Student: How does a small helical binder grip a site that mixes exposed hydrophobic side chains with charges and backbone groups that would otherwise bond to water?

Tutor: It has to cover the greasy parts while giving new partners to the polar groups it buries. Here the target is a CoA pyrophosphatase from Nitrospinota. All structures and outcomes are computed, and none has been tested by experiment.

Student: The target sequence is MNLNLFSSRLRQNFPLVKEPASMEHSAAVMLILFPYLGRTHVLMIKRAMTLKLHKGEIAFPGGIFEDDDEHLLDTALRETQEEIDLEIPIERVMARMNPVETRTGFIVSPFVTLLDQAPDCRDSFNEDEVEEVLFIPLTPLIATQQRDVGFKREEEMYVYWYERHRIWGASAKMLHQLGELIF

The starting binder is RTDLEDLEEAVEEGPNVNLKQAMKVLKKMFKYLVIDNAPILAMLAAGGGSADDEDDSEEIKAQKKAVIADLKLFPKVYKKIQAKLAEEAAQ

This is the structural model for those sequences.
């Protein structure tokens, strides 16, 4: 995938919008795309098993909006630094995809970052919040998309797989939006 | 290695590949190969399909070689996915 040309498609479909602080149950995450070993990767984390919410789930770095954040982009940048010790230059943030709702009632705004190289964060993450940092090859990941068959309802729920890791819920909804652009 | 080679490997060996989804991904990758490389494709058509033109910069030579490799691989991956889908339908 040509990341420069993908950047143009991404900005055209999902322009960067800094959201004001507006709701108590607002959260933000960072989708980080980068070339690694000649292929496009996305950064995900396994959440620490000691967390109260979403423990052990495979997710994007991010967290809940806090009083000191000016907008949800600040939330995504702050949480990425806190969780995986990765400072993302704001000019590398290209887009905000459509918000998704978690099962716990949070509205999550997904911001997309394109890096020129793999980030150096796999050995310096915050073990209180993160169990593992995953560099996932994006094309095979998108090719694992399946409907979540645990639901008979009209809700479009998806599942993705990386090795033995099952990716579902809000993270899968965001992967679905991303996959519709790159597929 | 390339994203297309990753898709090929996932189709051949991936335990969780959705073949219908893989075909959708492949078709989109081909669409953007054509759109994103239209100038290189025009150069290849004018030069008889050769990547080794002495007048080209090293960057253009590398781009031509990458596009040729992908053009050769796309029909192979397409046929592999079709064959596997046919096998699934027969079961």
């Amino acid at each position: 995938m040509n990341l420069n040309l993908f950047s143009s498609r991404l900005r055209q479909n999902f322009p960067l919008v800094k959201e004001p602080a507006s709701m108590e149950h607002s959260a933000a995450v960072m989708l980080i795309l980068f070339p690694y070993l000649g292929r496009t990767h996305v950064l995900m984390i396994k959440r620490a098993m000691t967390l109260k919410l979403h423990k052990g789930e495979i997710a994007f770095p991010g967290g809940i909006f806090e009083d000191d954040d000016e907008h949800l982009l600040d939330t995504a940048l702050r949480e990425t630094q806190e969780e995986i010790d990765l400072e993302i230059p704001i000019e590398r943030v290209m887009a905000r995809m459509n918000p998704v709702e978690t099962r716990t009632g949070f509205i999550v705004s997904p911001f997309v970052t394109l890096l020129d190289q793999a980030p150096d964060c796999r050995d310096s993450f915050n073990e209180d919040e993160v169990e593992e940092v995953l560099f996932i090859p994006l094309t095979p990941l998108i090719a694992t998309q399946q409907r979540d068959v645990g639901f008979k309802r009209e809700e479009e729920m998806y599942v993705y797989w990386y090795e033995r890791h099952r990716i579902w819920g809000a993270s899968a909804k965001m992967l679905h939006q991303l996959g519709e652009l790159i597929f | 290695r390339t994203d297309l080679e990753d898709l090929e490997e996932a189709v051949e060996e991936g335990p969780n590949v959705n073949l219908k989804q893989a075909m959708k991904v492949l078709k989109k990758m081909f669409k953007y190969l054509v759109i994103d490389n239209a100038p290189i494709l025009a150069m290849l058509a004018a030069g008889g399909g050769s990547a080794d033109d002495e007048d080209d910069s090293e960057e253009i030579k590398a781009q031509k070689k990458a596009v040729i490799a992908d053009l050769k691989l796309f029909p192979k991956v397409y046929k592999k996915i079709q064959a596997k889908l046919a096998e699934e339908a027969a079961q």

How do they meet?

Tutor: The binder's first helix lies against target R39, T139 and P140. The following loop reaches target A143, T144 and W161, and the second helix runs past target E180 and F183 toward R9. Each trial swaps binder residues in the baseline, the best design so far.

Student: What happens with A10E, N16H and Y78F?

Tutor: The predicted effect is positive, and this becomes the baseline. In the first helix, E10 rests on target P140 as alanine did. In the loop, H16 keeps asparagine's contacts with target T144 and W161, and its ring may suit the tryptophan better. Position 78, in the third helix, stays off the interface. No single swap can take the credit.

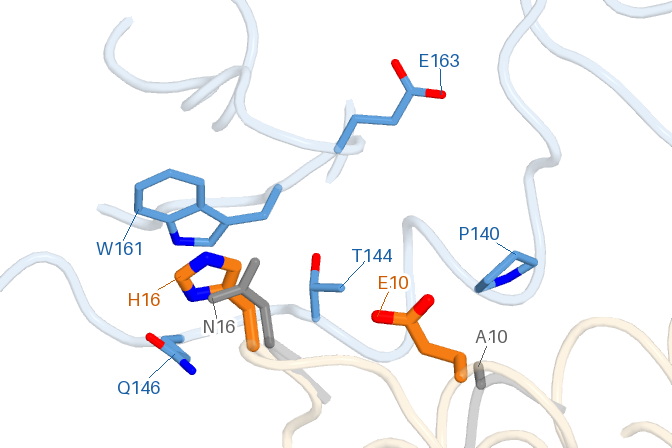
N16H and A10E near target P140, T144 and W161, with old side chains gray, new ones orange and target residues blue. The close-ups each come from a single predicted structure, whose polar contacts are dashed; the text follows the consensus of the predictions, so the two can differ.

Student: What about H16I, Q21I and M29Y?

Tutor: That ranks far worse, with no reliable placement on the target. The baseline has H16 against target W161 and, in the second helix, M29 against target T139 and F183. Nearby, Q21 hydrogen-bonds to the backbone of target I142. Isoleucine's side chain cannot make that bond, which may contribute.

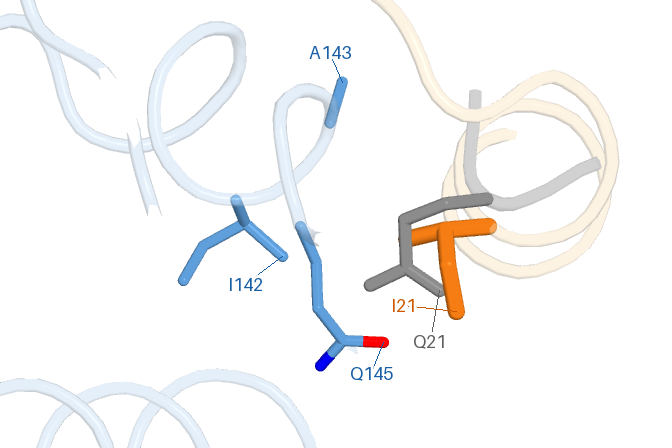
Q21I beside target I142, A143 and Q145.

Student: And D3Y, Q21K and Y32T?

Tutor: A large predicted loss. In the first helix, Y3 touches target M1, T40 and F183 and bonds to T40, but loses aspartate's bonds to the M1 and T40 backbone. K21 gives up the bond to target I142 and pairs with target E180, while binder K24 loses that salt bridge, suggesting competition. In the second helix, T32 only grazes target R9, where tyrosine packed.

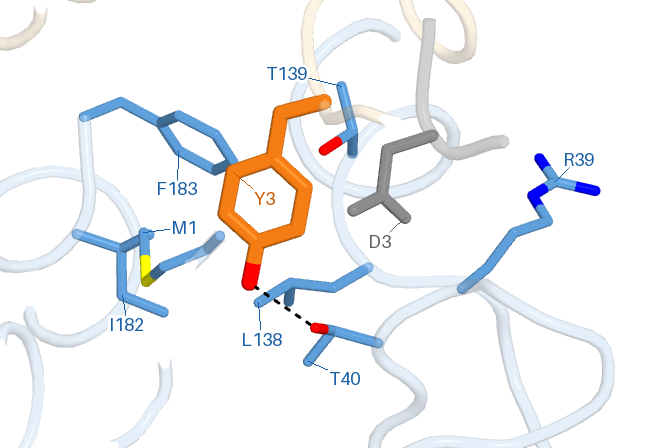
D3Y among target M1, R39, T40 and F183.

Student: How do E10R, A22I and V25T fare?

Tutor: They come out far behind in the prediction. R10 loses most of the contact with target P140. In the second helix, I22 only brushes target A143, like alanine, while T25 adds an A143 contact and sets a polar hydroxyl near target F183. Binder D3 trades its backbone bonds for target R39 and T139, so the first helix may have shifted.

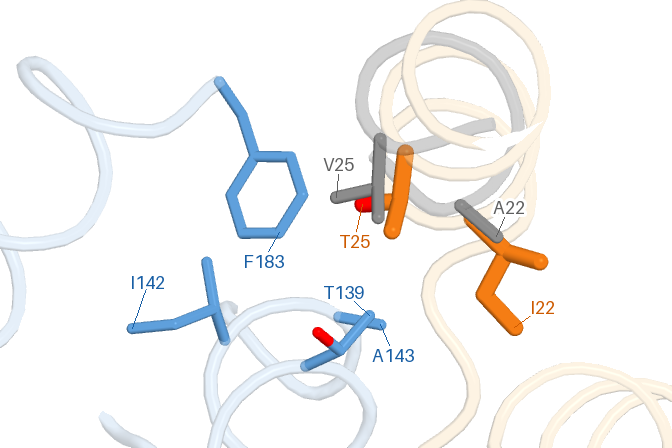
V25T and A22I near target A143 and F183.

Student: What comes of E10A, V25I and K28L?

Tutor: They are predicted to be strongly deleterious, and the docking becomes uncertain. E10A restores the starting residue by target P140. Binder V25 and K28, both in the second helix, lie against target F183, and K28 also bonds to its backbone. Leucine cannot do that, though the cause remains unresolved.

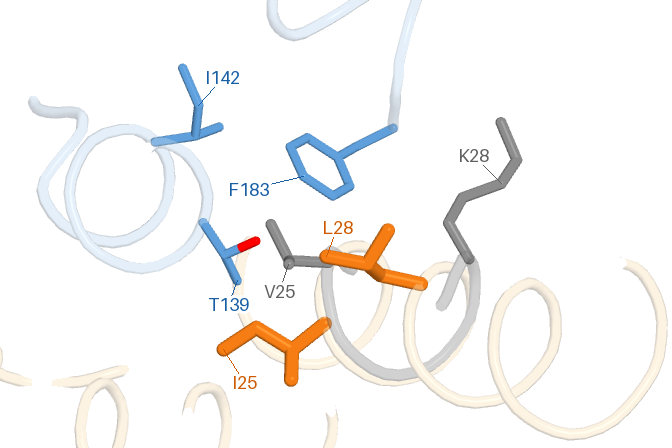
K28L and V25I near target I142 and F183, with the variant laid onto the earlier design's pose.

Student: What about L26A, K28R and Y32N?

Tutor: This ranks better and is carried forward as the baseline. N32 exchanges tyrosine's packing on target R9 for a hydrogen bond to the backbone of target I182, a job that suits a small amide. R28 still lies on target F183, although it loses lysine's backbone bond and sits near the like charge of R9. Position 26, in the same helix, has no lasting target contact either way. The new bond may help, but no swap is isolated.

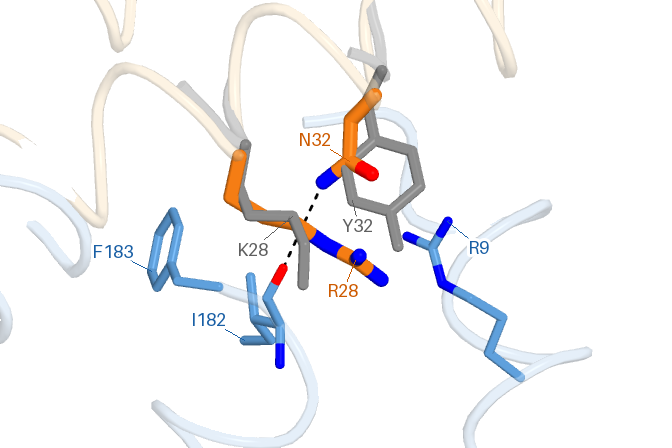
K28R and Y32N beside target R9, I182 and F183.

Student: And D3Y, L7W and A22L?

Tutor: The predicted effect is strongly negative, with no dependable pose. Tyrosine again replaces the aspartate that bonds to the target backbone. Binder L7, in the first helix, rests on target T139, and A22 skims target A143. Larger residues could crowd these spots.

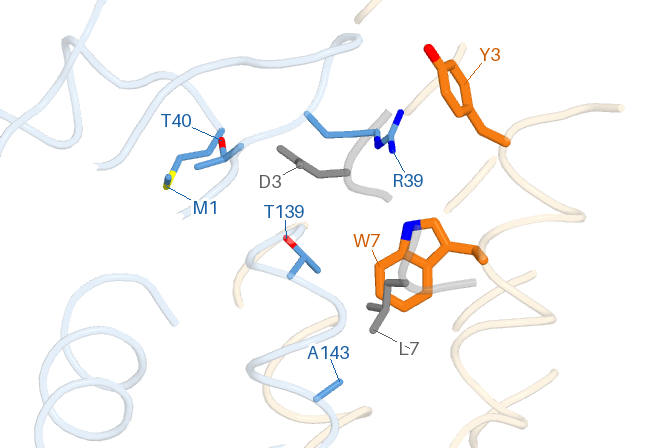
D3Y and L7W near target M1, T40 and T139, with the variant laid onto the earlier design's pose.

Student: How do R1M, E10Q and K24R do?

Tutor: They come out behind in the prediction. Methionine at the binder's tip keeps the packing on target R39 without the charge repulsion, and Q10 still touches target P140. In the second helix, however, R24 fails to keep lysine's salt bridge with target E180, a possible cost.

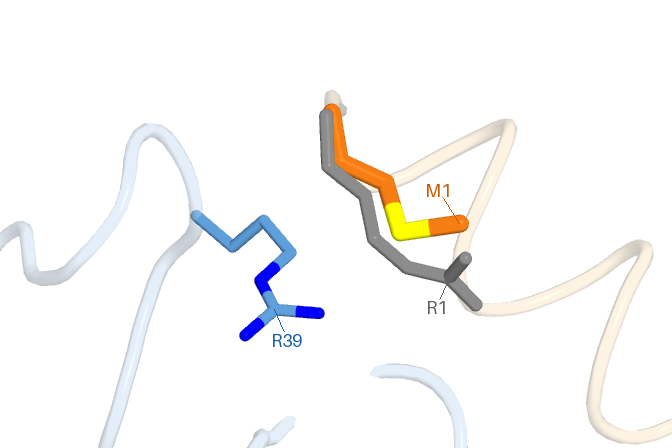
R1M beside target R39.

Student: What about E10T, K24H and V25I?

Tutor: A predicted loss. T10 stays on target P140, and I25 extends valine's contact from target F183 to I142 and A143. H24 makes a hydrogen bond to target E180 in place of the salt bridge, which binder R28 picks up. Meanwhile binder D3 loses its hold on target R39 and the T40 backbone, which may offset the extra packing.

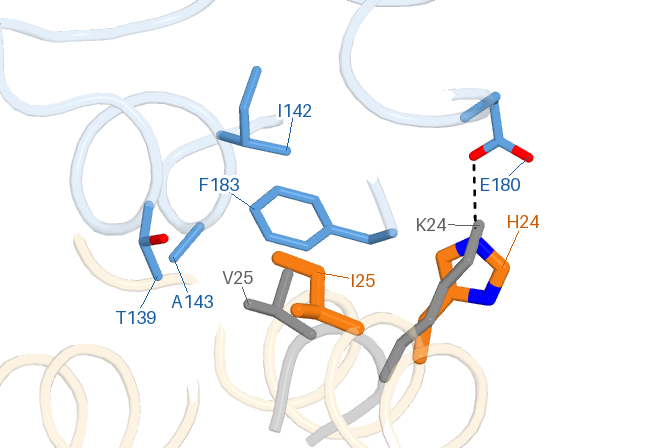
V25I and K24H near target I142, A143, E180 and F183.

Student: And R1A, K24G and V25A?

Tutor: That design ranks far worse. A1 no longer reaches target R39, G24 cannot pair with target E180, and A25 meets target F183 with less hydrophobic surface. Glycine also tends to loosen a helix, so several costs may add up.

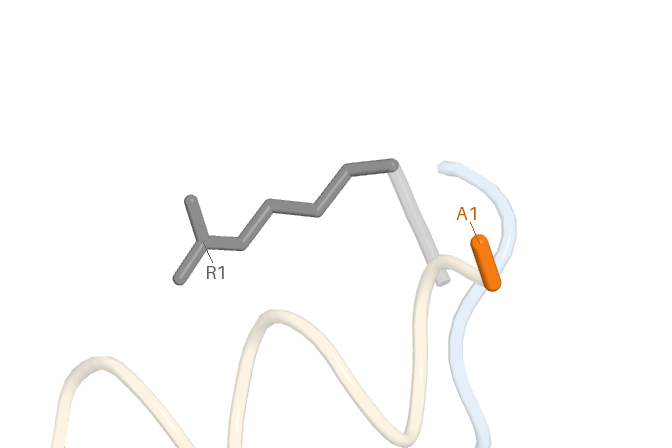
R1A, with the old binder laid onto the new pose and no target residue close enough to draw.

Student: What happens with D6A, A22L and V25A?

Tutor: The predicted loss is large, and no convincing complex emerges. In the first helix, D6 packs against target R39 and P140 and forms a salt bridge with R39, which alanine cannot do. The other swaps add bulk by target A143 and remove it by target F183, so the blame is uncertain.

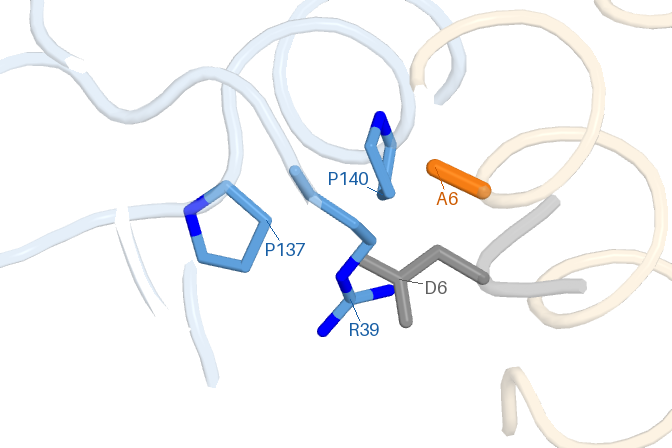
D6A beside target R39, P137 and P140.

Student: How about D3K, H16Q and V17A?

Tutor: They fall far behind in the prediction, without a settled pose. K3 puts a positive charge near target R39 and cannot accept backbone hydrogen bonds as aspartate can. In the loop, Q16 removes the ring from target W161, and A17 shortens a valine that only skirts target A143, T144 and Q146.

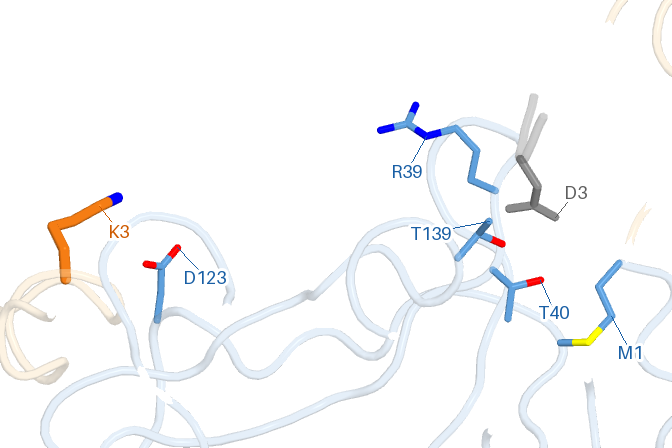
D3K near target M1, R39 and T40, with the variant laid onto the earlier design's pose.

Student: And D3R, V17A and Q21L?

Tutor: These are predicted to be strongly deleterious, again with uncertain placement. Position 17 has little contact to lose, but R3 reverses the charge near target R39, and L21 has no amide for the target I142 backbone. Losing polar anchors on both helices is a plausible explanation.

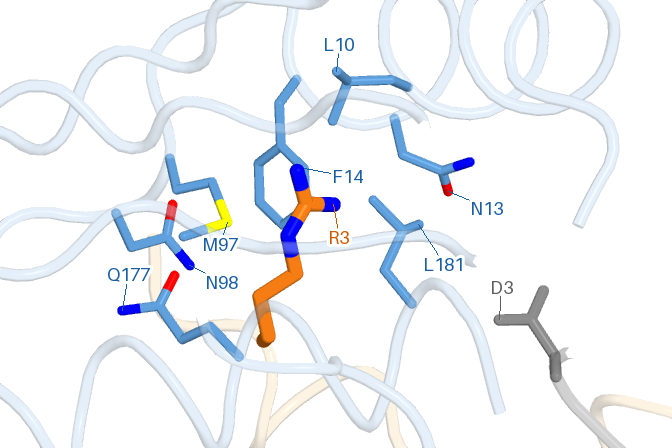
D3R with target L10, N13, F14 and M97, with the variant laid onto the earlier design's pose.

Student: What do H16S, V17F and R28M give?

Tutor: A large predicted loss and no trustworthy pose. Serine offers target W161 much less surface than histidine, phenylalanine adds bulk at the loop's glancing contact, and methionine removes the charge by target F183. That should ease repulsion from target R9, but the design gains nothing overall.

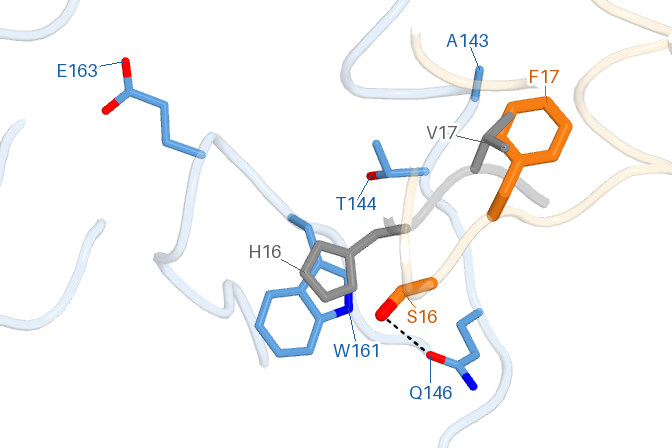
H16S and V17F near target T144, Q146 and W161.

Student: What about D6K, K24R and R28E?

Tutor: The predicted effect is sharply negative, and the binder finds no clear seat. K6 turns an attraction to target R39 into a likely repulsion, and R24 alters the partner of target E180. E28 might attract target R9, but it also brings negative charge near E180 and the end of the target chain.

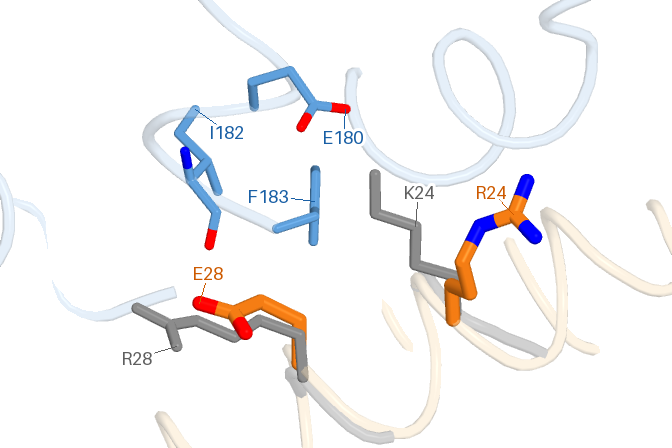
R28E and K24R near target E180, I182 and F183, with the variant laid onto the earlier design's pose.

Student: And H16Y, Q21Y and A22I?

Tutor: They rank far worse. Y16 touches target T144 as well as W161, and I22 now packs on target A143. Y21 contacts target I142 but loses glutamine's bond to it. Binder N18 also loses its backbone bond to A143, and binder D3 its bond to the target T40 backbone. The added bulk seems to come at the expense of hydrogen bonds.

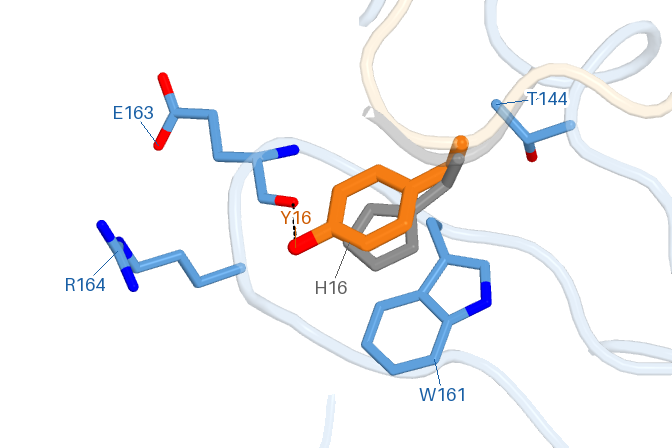
H16Y beside target T144, W161 and E163.

Student: How do D6E, A22G and K24R fare?

Tutor: They come out far behind in the prediction. E6 and R24 preserve the salt bridges to target R39 and E180, and G22 grazes target A143 as alanine did, so the contacts don't explain it. Glycine may destabilize the helix, or the longer charged side chains may fit less well.

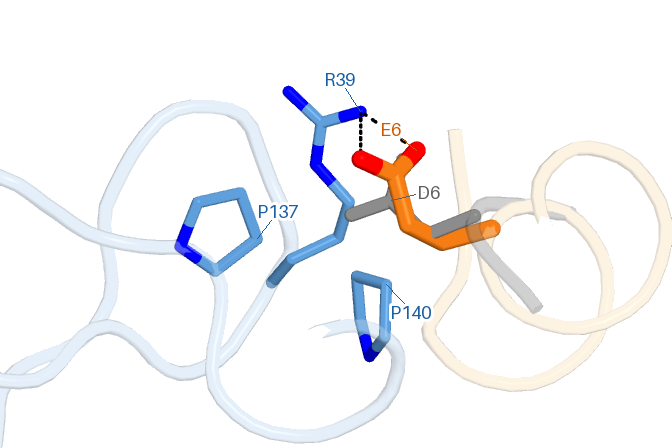
D6E beside target R39, P137 and P140.

Student: Which design is best overall?

Tutor: The one carrying A10E, N16H, L26A, K28R, Y32N and Y78F. It ranks far better than the start, and its predicted interface is confident.

Its sequence is RTDLEDLEEEVEEGPHVNLKQAMKVAKRMFKNLVIDNAPILAMLAAGGGSADDEDDSEEIKAQKKAVIADLKLFPKVFKKIQAKLAEEAAQ

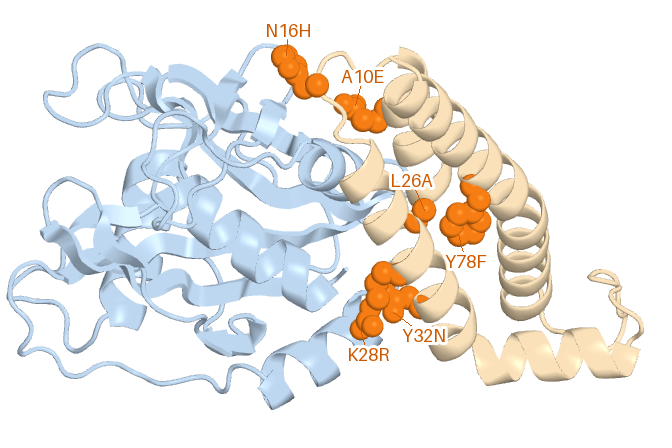
The final complex, with the target pale blue, the binder pale orange and side chains that differ from the start as orange spheres.

Student: So what does this target want from a binder?

Tutor: The predictions favor polar anchors around modest hydrophobic packing. Short acids at binder positions 3 and 6 serve the target's M1 and T40 backbone and its R39. Binder N18 bonds to the backbone of target A143 and Q145, amides at 21 and 32 reach the backbone of target I142 and I182, and lysine at 24 pairs with target E180.

For packing, they favor binder L7 on target T139, E10 on target P140, H16 on target W161, and V25, R28 and M29 around target F183. They disfavor positive charge at binder 3 or 6, bulk or glycine at 22, and trading backbone hydrogen bonds for larger or greasier side chains. Because the swaps come in groups, each of these preferences is an inference.